Student: The target is an archaeal metallopeptidase with this sequence: MVIAYEPAPDVKRRLVELIAEQGFANVDPSKIYCFRSRGSKSERILARIWSFPKIWQMALFMPPRYVIEVLSERYDKLSKERQDNVLIHELKHIPKKFSGGLRTHHKENPKHLQK

The starting minibinder has this sequence: MTNLEKLLRIVRELARSLNPSKAEIEQASRDEGYDLLSYRKFERLGKKFLIMVVENDDGDAAMLLFELGDPSKATVQINRDDGSDPEVFDVADQ

Co-folded model of the target and the binder:
């Protein structure tokens, strides 16, 4: 099966509202691109975040950006409140510096990962 | 074999060429158990690059970004279907 991506302007509009309402002042909404996917083999997750890492920003002289993908088969069926919580969760992966990295156990807080 | 190890094999196979075809990109992906979802070849500063997104049968998706013809620099991002946090791996030349 071939996955299909399309722009998600409804998700983008809601994301912009949530950034303001939830105090994500560090997030530049013009640098976040929202898409929905259909046909993913995922059975459990509702959304994905993708970043443009710092090393590539430096190597290619390009600014930080993020993509938020919602997985249509499960995301579109959620109540509005649950959709909001999904988007807030993805926004929490964006560092306060808006660096193009992701807040993860491997990158942002290695002391929480038992090395 | 881990997802990361399989994904790095795709990188190494495809980075041998300056201009892999869509069919070659698809085949390298499927050889490691991934479907190719999207890709783009691009040039910047006189160098050629490939960015691609793949997904395996478990619903784990990954983005690969690397230089063609010289795999000295690659980034692999993984979004697993188990609910774990997304991971980014910057890898040096092997």
């Amino acid at each position: 099966m071939v996955i299909a991506y399309e722009p998600a302007p409804d998700v983008k509009r809601r994301l912009v509202e949530l950034i303001a309402e939830q105090g994500f002042a560090n997030v530049d909404p013009s640098k976040i691109y929202c898409f929905r996917s259909r046909g993913s083999k995922s059975e459990r997750i509702l959304a994905r975040i993708w970043s443009f890492p710092k090393i590539w920003q430096m190597a290619l002289f390009m600014p930080p950006r993020y993509v938020i993908e919602v997985l249509s088969e499960r995301y579109d069926k959620l109540s509005k409140e649950r959709q909001d919580n999904v988007l807030i969760h993805e926004l929490k992966h964006i560092p306060k510096k808006f660096s193009g990295g992701l807040r993860t156990h491997h990158k942002e807080n290695p002391k929480h990962l038992q090395k | 074999m881990t997802n990361l190890e399989k994904l790095l094999r795709i990188v190494r196979e495809l980075a041998r060429s300056l201009n892999p075809s869509k069919a070659e990109i698809e085949q390298a992906s499927r050889d490691e158990g991934y479907d190719l979802l999207s890709y783009r070849k691009f040039e910047r500063l006189g160098k050629k690059f490939l960015i691609m997104v793949v997904e395996n049968d478990d619903g784990d998706a990954a983005m690969l970004l690397f230089e063609l013809g010289d795999p000295s620099k690659a980034t692999v991002q993984i979004n697993r279907d188990d609910g774990s946090d997304p991971e980014v791996f910057d890898v040096a030349d092997q």

What is the site like?

Tutor: The target offers a hydrophobic stretch running from W50 and P53 to the helical residues I55, W56 and L60, then F61. It also has a polar loop, S40 through I45, with positive charges at K41 and nearby R48. Target residues I3, Y5, H93 and L102 extend the site, which the binder meets with strands and loops. All structures and binding effects here are computed predictions, not experimental measurements.

Student: Each step changes the binder in its best form so far, the current lead. What do A62G and F89Y do to the starting design?

Tutor: The modelled interface is essentially unchanged in quality. Binder position 62, in strand 3, only grazes the target's W50 as either alanine or glycine. In strand 5, Y89 reaches the target's L113, where phenylalanine has no lasting contact. An extra contact need not bring a net gain, and neither swap is kept.

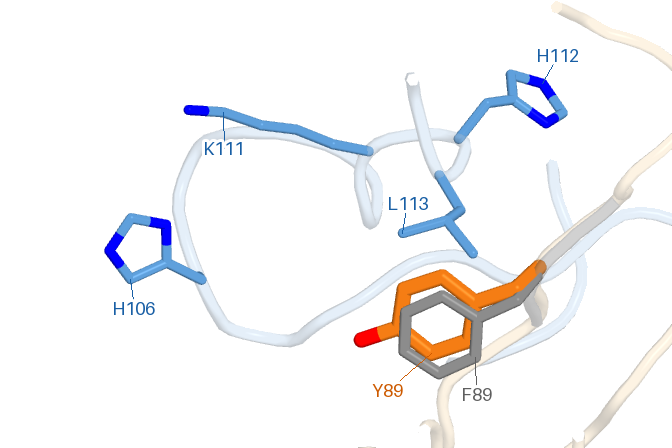
F89Y is shown with the old side chain gray, the new one orange, and target residues H106, K111, H112 and L113 blue. The close-ups each come from a single predicted structure, whose polar contacts are dashed; the description keeps to bonds found in a majority of the models.

Student: What about A62W with Q77L?

Tutor: That pair is predicted to impair binding severely, so it is dropped. The binder's Q77, in strand 4, rests against the target's W50 and hydrogen bonds to the side chain and backbone of S51. The variant cannot be placed reliably on the target. Leucine's side chain cannot make those bonds, and tryptophan may crowd position 62, so either could be responsible.

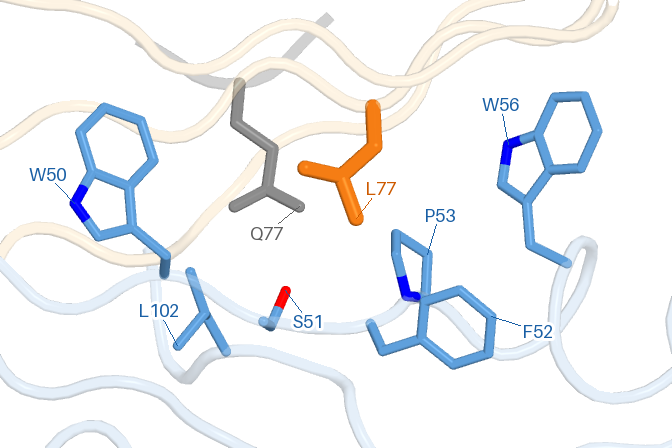
Q77L is overlaid on the earlier design's pose, near target residues W50, S51 and P53.

Student: And N79W with D81Y?

Tutor: The modelled interface deteriorates sharply. In the current lead, N79 on strand 4 hydrogen bonds to the backbone of the target's I49, while loop residue D81 bonds to the target's S42 and the backbone of E43, R44 and I45. No dependable arrangement emerges for the variant. Large rings probably cannot replace short polar groups fitted so close to a backbone.

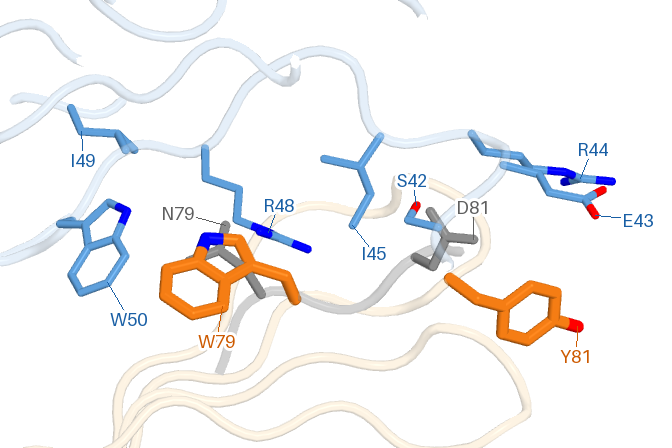
N79W and D81Y appear with target residues S42 to I45 and R48 to W50.

Student: How do E55V and D57H fare?

Tutor: They are predicted to destabilize the complex greatly. The binder's E55, in strand 2, forms a salt bridge with the target's R48 and hydrogen bonds to S40 and the K41 backbone. Binder loop residue D57 pairs with the charge of K41. The variant's placement is uncertain, but removing both acids plausibly leaves this positive patch poorly matched.

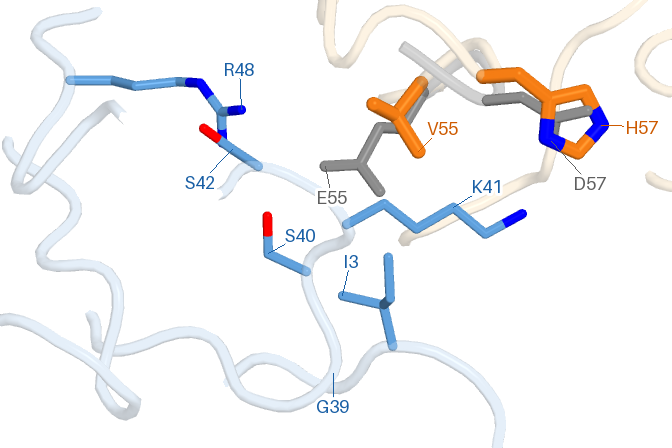
E55V and D57H are drawn with target residues S40, K41 and R48.

Student: Suppose the swaps are L37F and E55Y.

Tutor: Predicted binding is again badly impaired, and the starting design remains the current lead. Its L37, in strand 1, lies against the target's I3 and Y5. With no trustworthy model of the new contacts, I can only infer that losing the charge of E55 hurts, though the larger ring at 37 may also contribute.

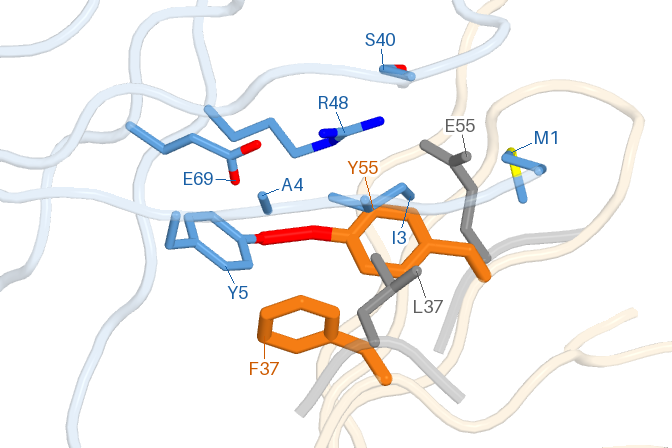
L37F and E55Y are shown among target residues I3, Y5, S40 and R48.

Student: What happens with L37N and K73M?

Tutor: The modelled interface improves, and this becomes the current lead. The partners stay the same: binder position 37 meets the target's I3 and Y5, and loop position 73 meets its I55 and W56. Methionine offers a flexible chain like lysine's without the charge, which may suit those hydrophobic residues, but the step does not separate the two swaps.

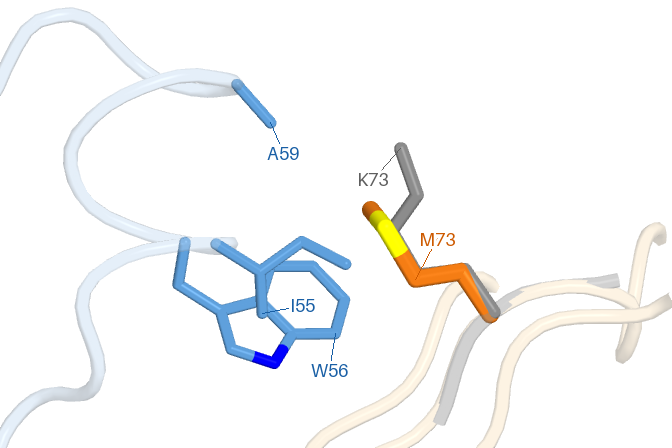
K73M sits beside target residues I55, W56 and A59.

Student: What do S38N and F42L, both in strand 1, do?

Tutor: They are predicted to impair binding and are not kept. N38 sits against the target's Y5, which serine only brushes. However, L42 loses the contact that phenylalanine makes with the target's L60, and the binder's R44 loses its hydrogen bond to the target's F61 backbone. Leucine may be too short to span the gap.

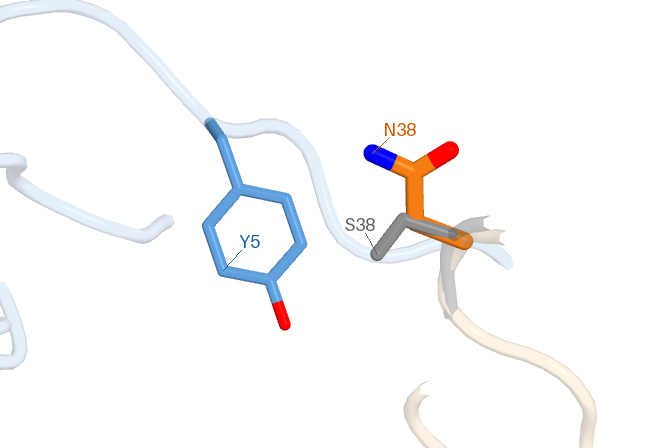
S38N is shown next to the target's Y5.

Student: And F42Y with Q94R?

Tutor: The modelled interface deteriorates, so the current lead stands. Y42 also fails to stay against the target's L60, while the binder's terminal residue 94 has no persistent contact before or after. Length alone therefore seems insufficient at 42, where the added hydroxyl may shift the ring.

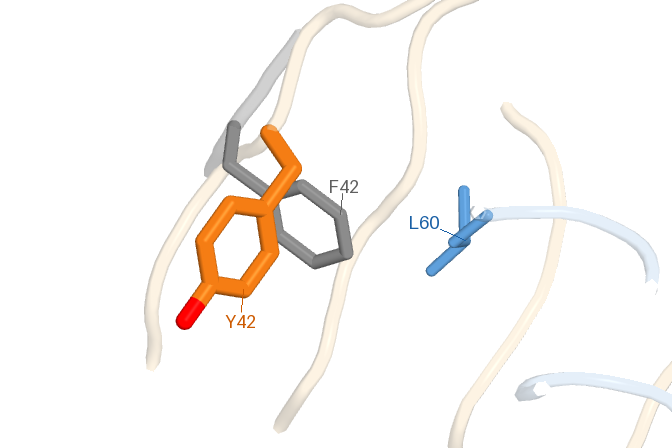
F42Y is drawn with the target's L60.

Student: What comes of F49Y and L65M?

Tutor: Together they are predicted to stabilize the complex, and both carry forward. Y49, in strand 2, keeps the contacts with the target's W56 and L60, and M65, in strand 3, keeps those with F52 and W56. The binder's R44 actually gives up its bond to the target's F61 backbone and its contact with M62. A better fit around W56 is possible, but the contacts do not explain the gain.

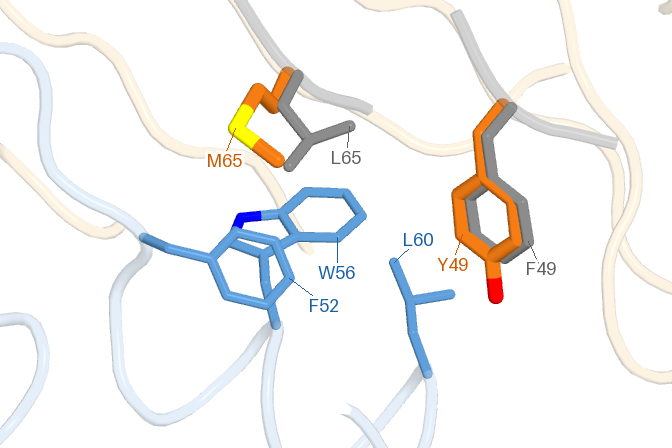
F49Y and L65M appear with target residues F52, W56 and L60.

Student: How about R44S and Q77Y?

Tutor: The prediction is a strongly destabilized complex with no well-defined arrangement. In the current lead, R44 on strand 1 touches the target's L60 and bonds to its backbone, which serine may not reach. Tyrosine at 77 probably cannot reproduce glutamine's bonds to the target's S51. Both steps replacing Q77 fare badly, although neither changes it alone.

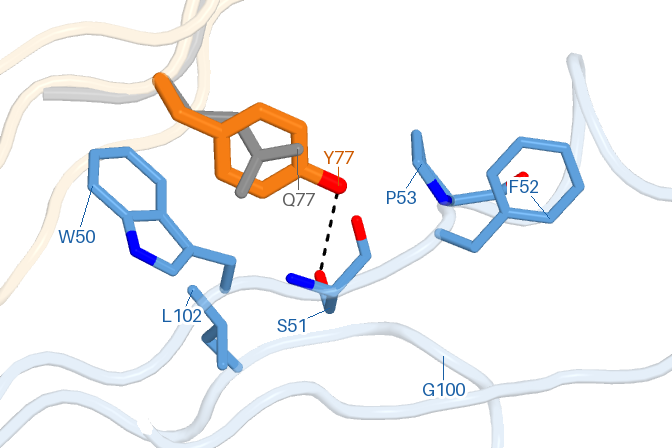
Q77Y is shown with target residues W50, S51, P53 and L102.

Student: What is the effect of V53I and M63L?

Tutor: They are predicted to improve binding and join the current lead. Binder position 53, in strand 2, still only skims the target's Y5, and position 63, in strand 3, still lies on its W50. Leucine is less flexible than methionine and may settle against that ring at lower cost, but the unchanged contacts leave the cause open.

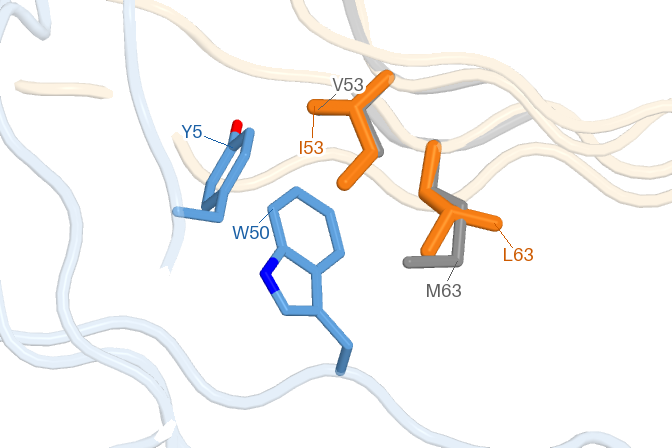
V53I and M63L are drawn with target residues Y5 and W50.

Student: And E55I with M73R?

Tutor: The modelled interface deteriorates steeply. The binder's new I55 touches the target's I3 but gives up glutamate's bonds to S40, K41 and R48. R73 keeps contact with the target's own I55 but loses W56. Elsewhere, binder residues N37 and P86 gain contacts with the target's I3 backbone and I49, while Y49 leaves its L60. Those gains apparently cannot offset removing a well-paired charge and adding one beside hydrophobic residues.

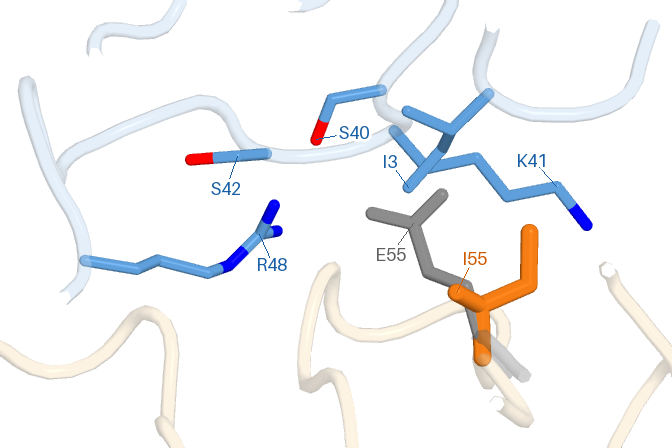
E55I appears with target residues I3, S40, K41 and R48.

Student: What about S38W and L45F?

Tutor: This step is predicted to stabilize the complex, and both swaps are kept. W38 lies against the target's Y5, as serine does in the preceding design, but offers a broader face. In a binder loop, F45 touches the target's L60 as well as F61, whereas leucine reaches only F61. Either ring, or both, may help by covering more nonpolar surface.

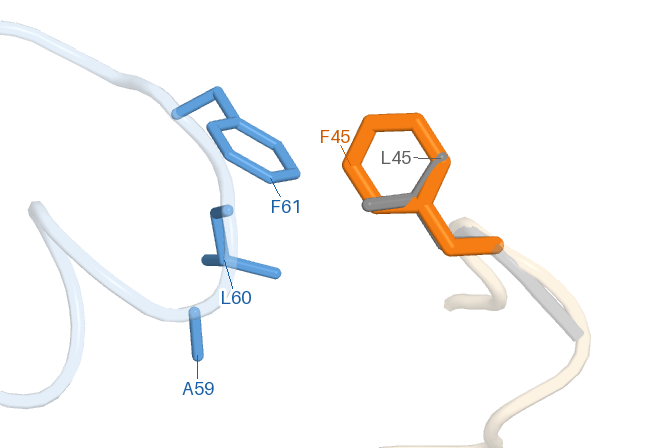
L45F is shown beside target residues A59, L60 and F61.

Student: How do D35S and Y49H turn out?

Tutor: Predicted binding is impaired, so neither stays. At binder position 35, in strand 1, a salt bridge to the target's K41 becomes a hydrogen bond. H49 holds on to the target's W56 but not L60. Losing the charge pairing and shrinking the ring are both plausible costs.

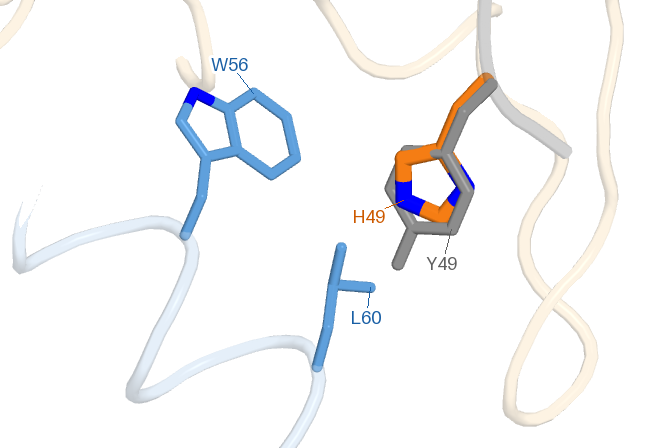
Y49H is drawn with target residues W56 and L60.

Student: What if F42Y is paired with A62R?

Tutor: The modelled interface deteriorates greatly. Y42 again loses the target's L60, while R62, like alanine, hardly reaches its W50. The setback is larger than with F42Y and Q94R, so arginine may fit poorly at 62, but the contacts do not show why, and the current lead differs between those steps.

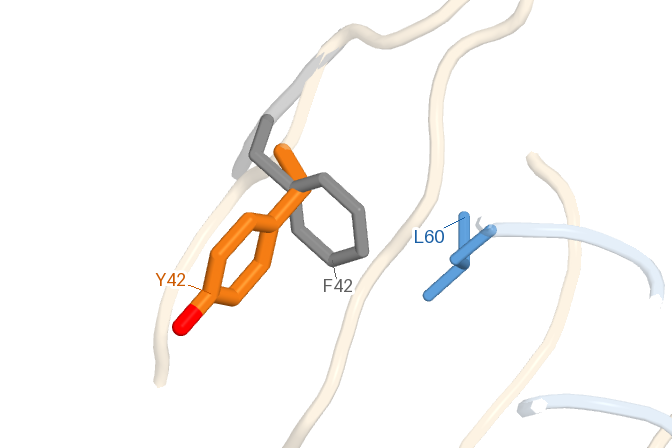
F42Y appears alongside the target's L60.

Student: And L63M with M73P?

Tutor: They are predicted to destabilize the complex severely. Restoring methionine at binder position 63 preserves contact with the target's W50. P73 loses the target's I55 and scarcely meets W56, although the binder's M65 picks up F52. Proline is the likelier cause, since it has little reach and constrains the loop's backbone.

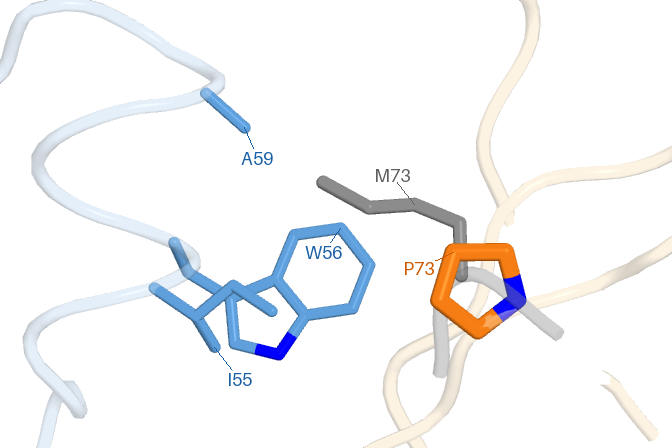
M73P is shown with target residues I55, W56 and A59.

Student: What do N37V and M73F do?

Tutor: The pair is predicted to impair binding and is dropped. Both positions keep their target partners, with V37 adding V2 and F73 adding A59. The binder's I53 and E55 gain contacts with the target's Y5 and I3 respectively, but W38 comes away from Y5. That loss may matter, though the contacts give no clear explanation.

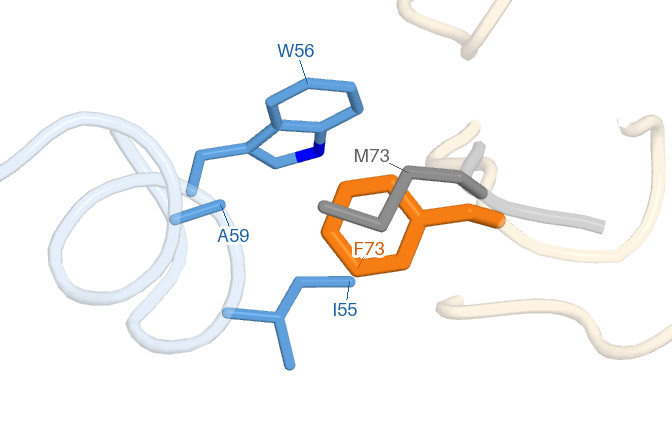
M73F is drawn near target residues I55, W56 and A59.

Student: Which design comes out best overall?

Tutor: It is the one carrying L37N, S38W, L45F, F49Y, V53I, M63L, L65M and K73M. Its modelled interface is greatly improved over the start and is predicted with confidence. Its sequence is: MTNLEKLLRIVRELARSLNPSKAEIEQASRDEGYDLNWYRKFERFGKKYLIMIVENDDGDAALLMFELGDPSMATVQINRDDGSDPEVFDVADQ

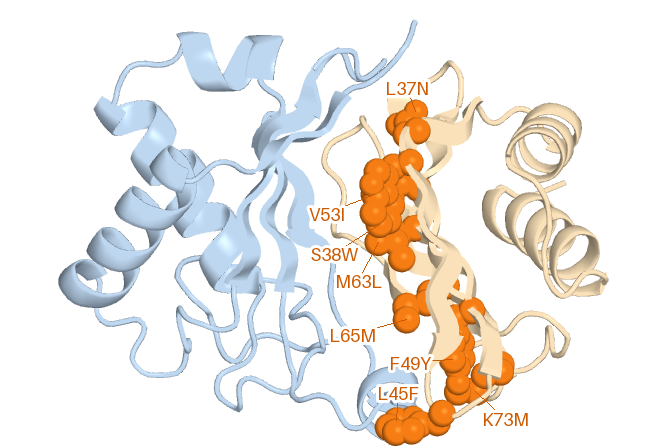
The whole final complex shows the target in pale blue and the binder in pale orange, with side chains that differ from the start as orange spheres.

Student: So what does this target want from a binder?

Tutor: The predictions favor preserving the polar contacts while refining the hydrophobic ones, though paired swaps leave individual roles inferred. On the binder, that means acids at 35, 55 and 57 facing the target's K41 and R48, with Q77, N79 and D81 hydrogen bonding to its backbone.

They also favor binder residues L63 against the target's W50, flexible, uncharged M65 and M73 around its W56, and aromatic F42, F45 and Y49 around its L60. The binder's N37 and W38 cover the target's Y5. Avoid trading the polar anchors for hydrophobic or bulky groups, replacing F42 with leucine or tyrosine, enlarging position 62, or putting a positive charge or proline at 73.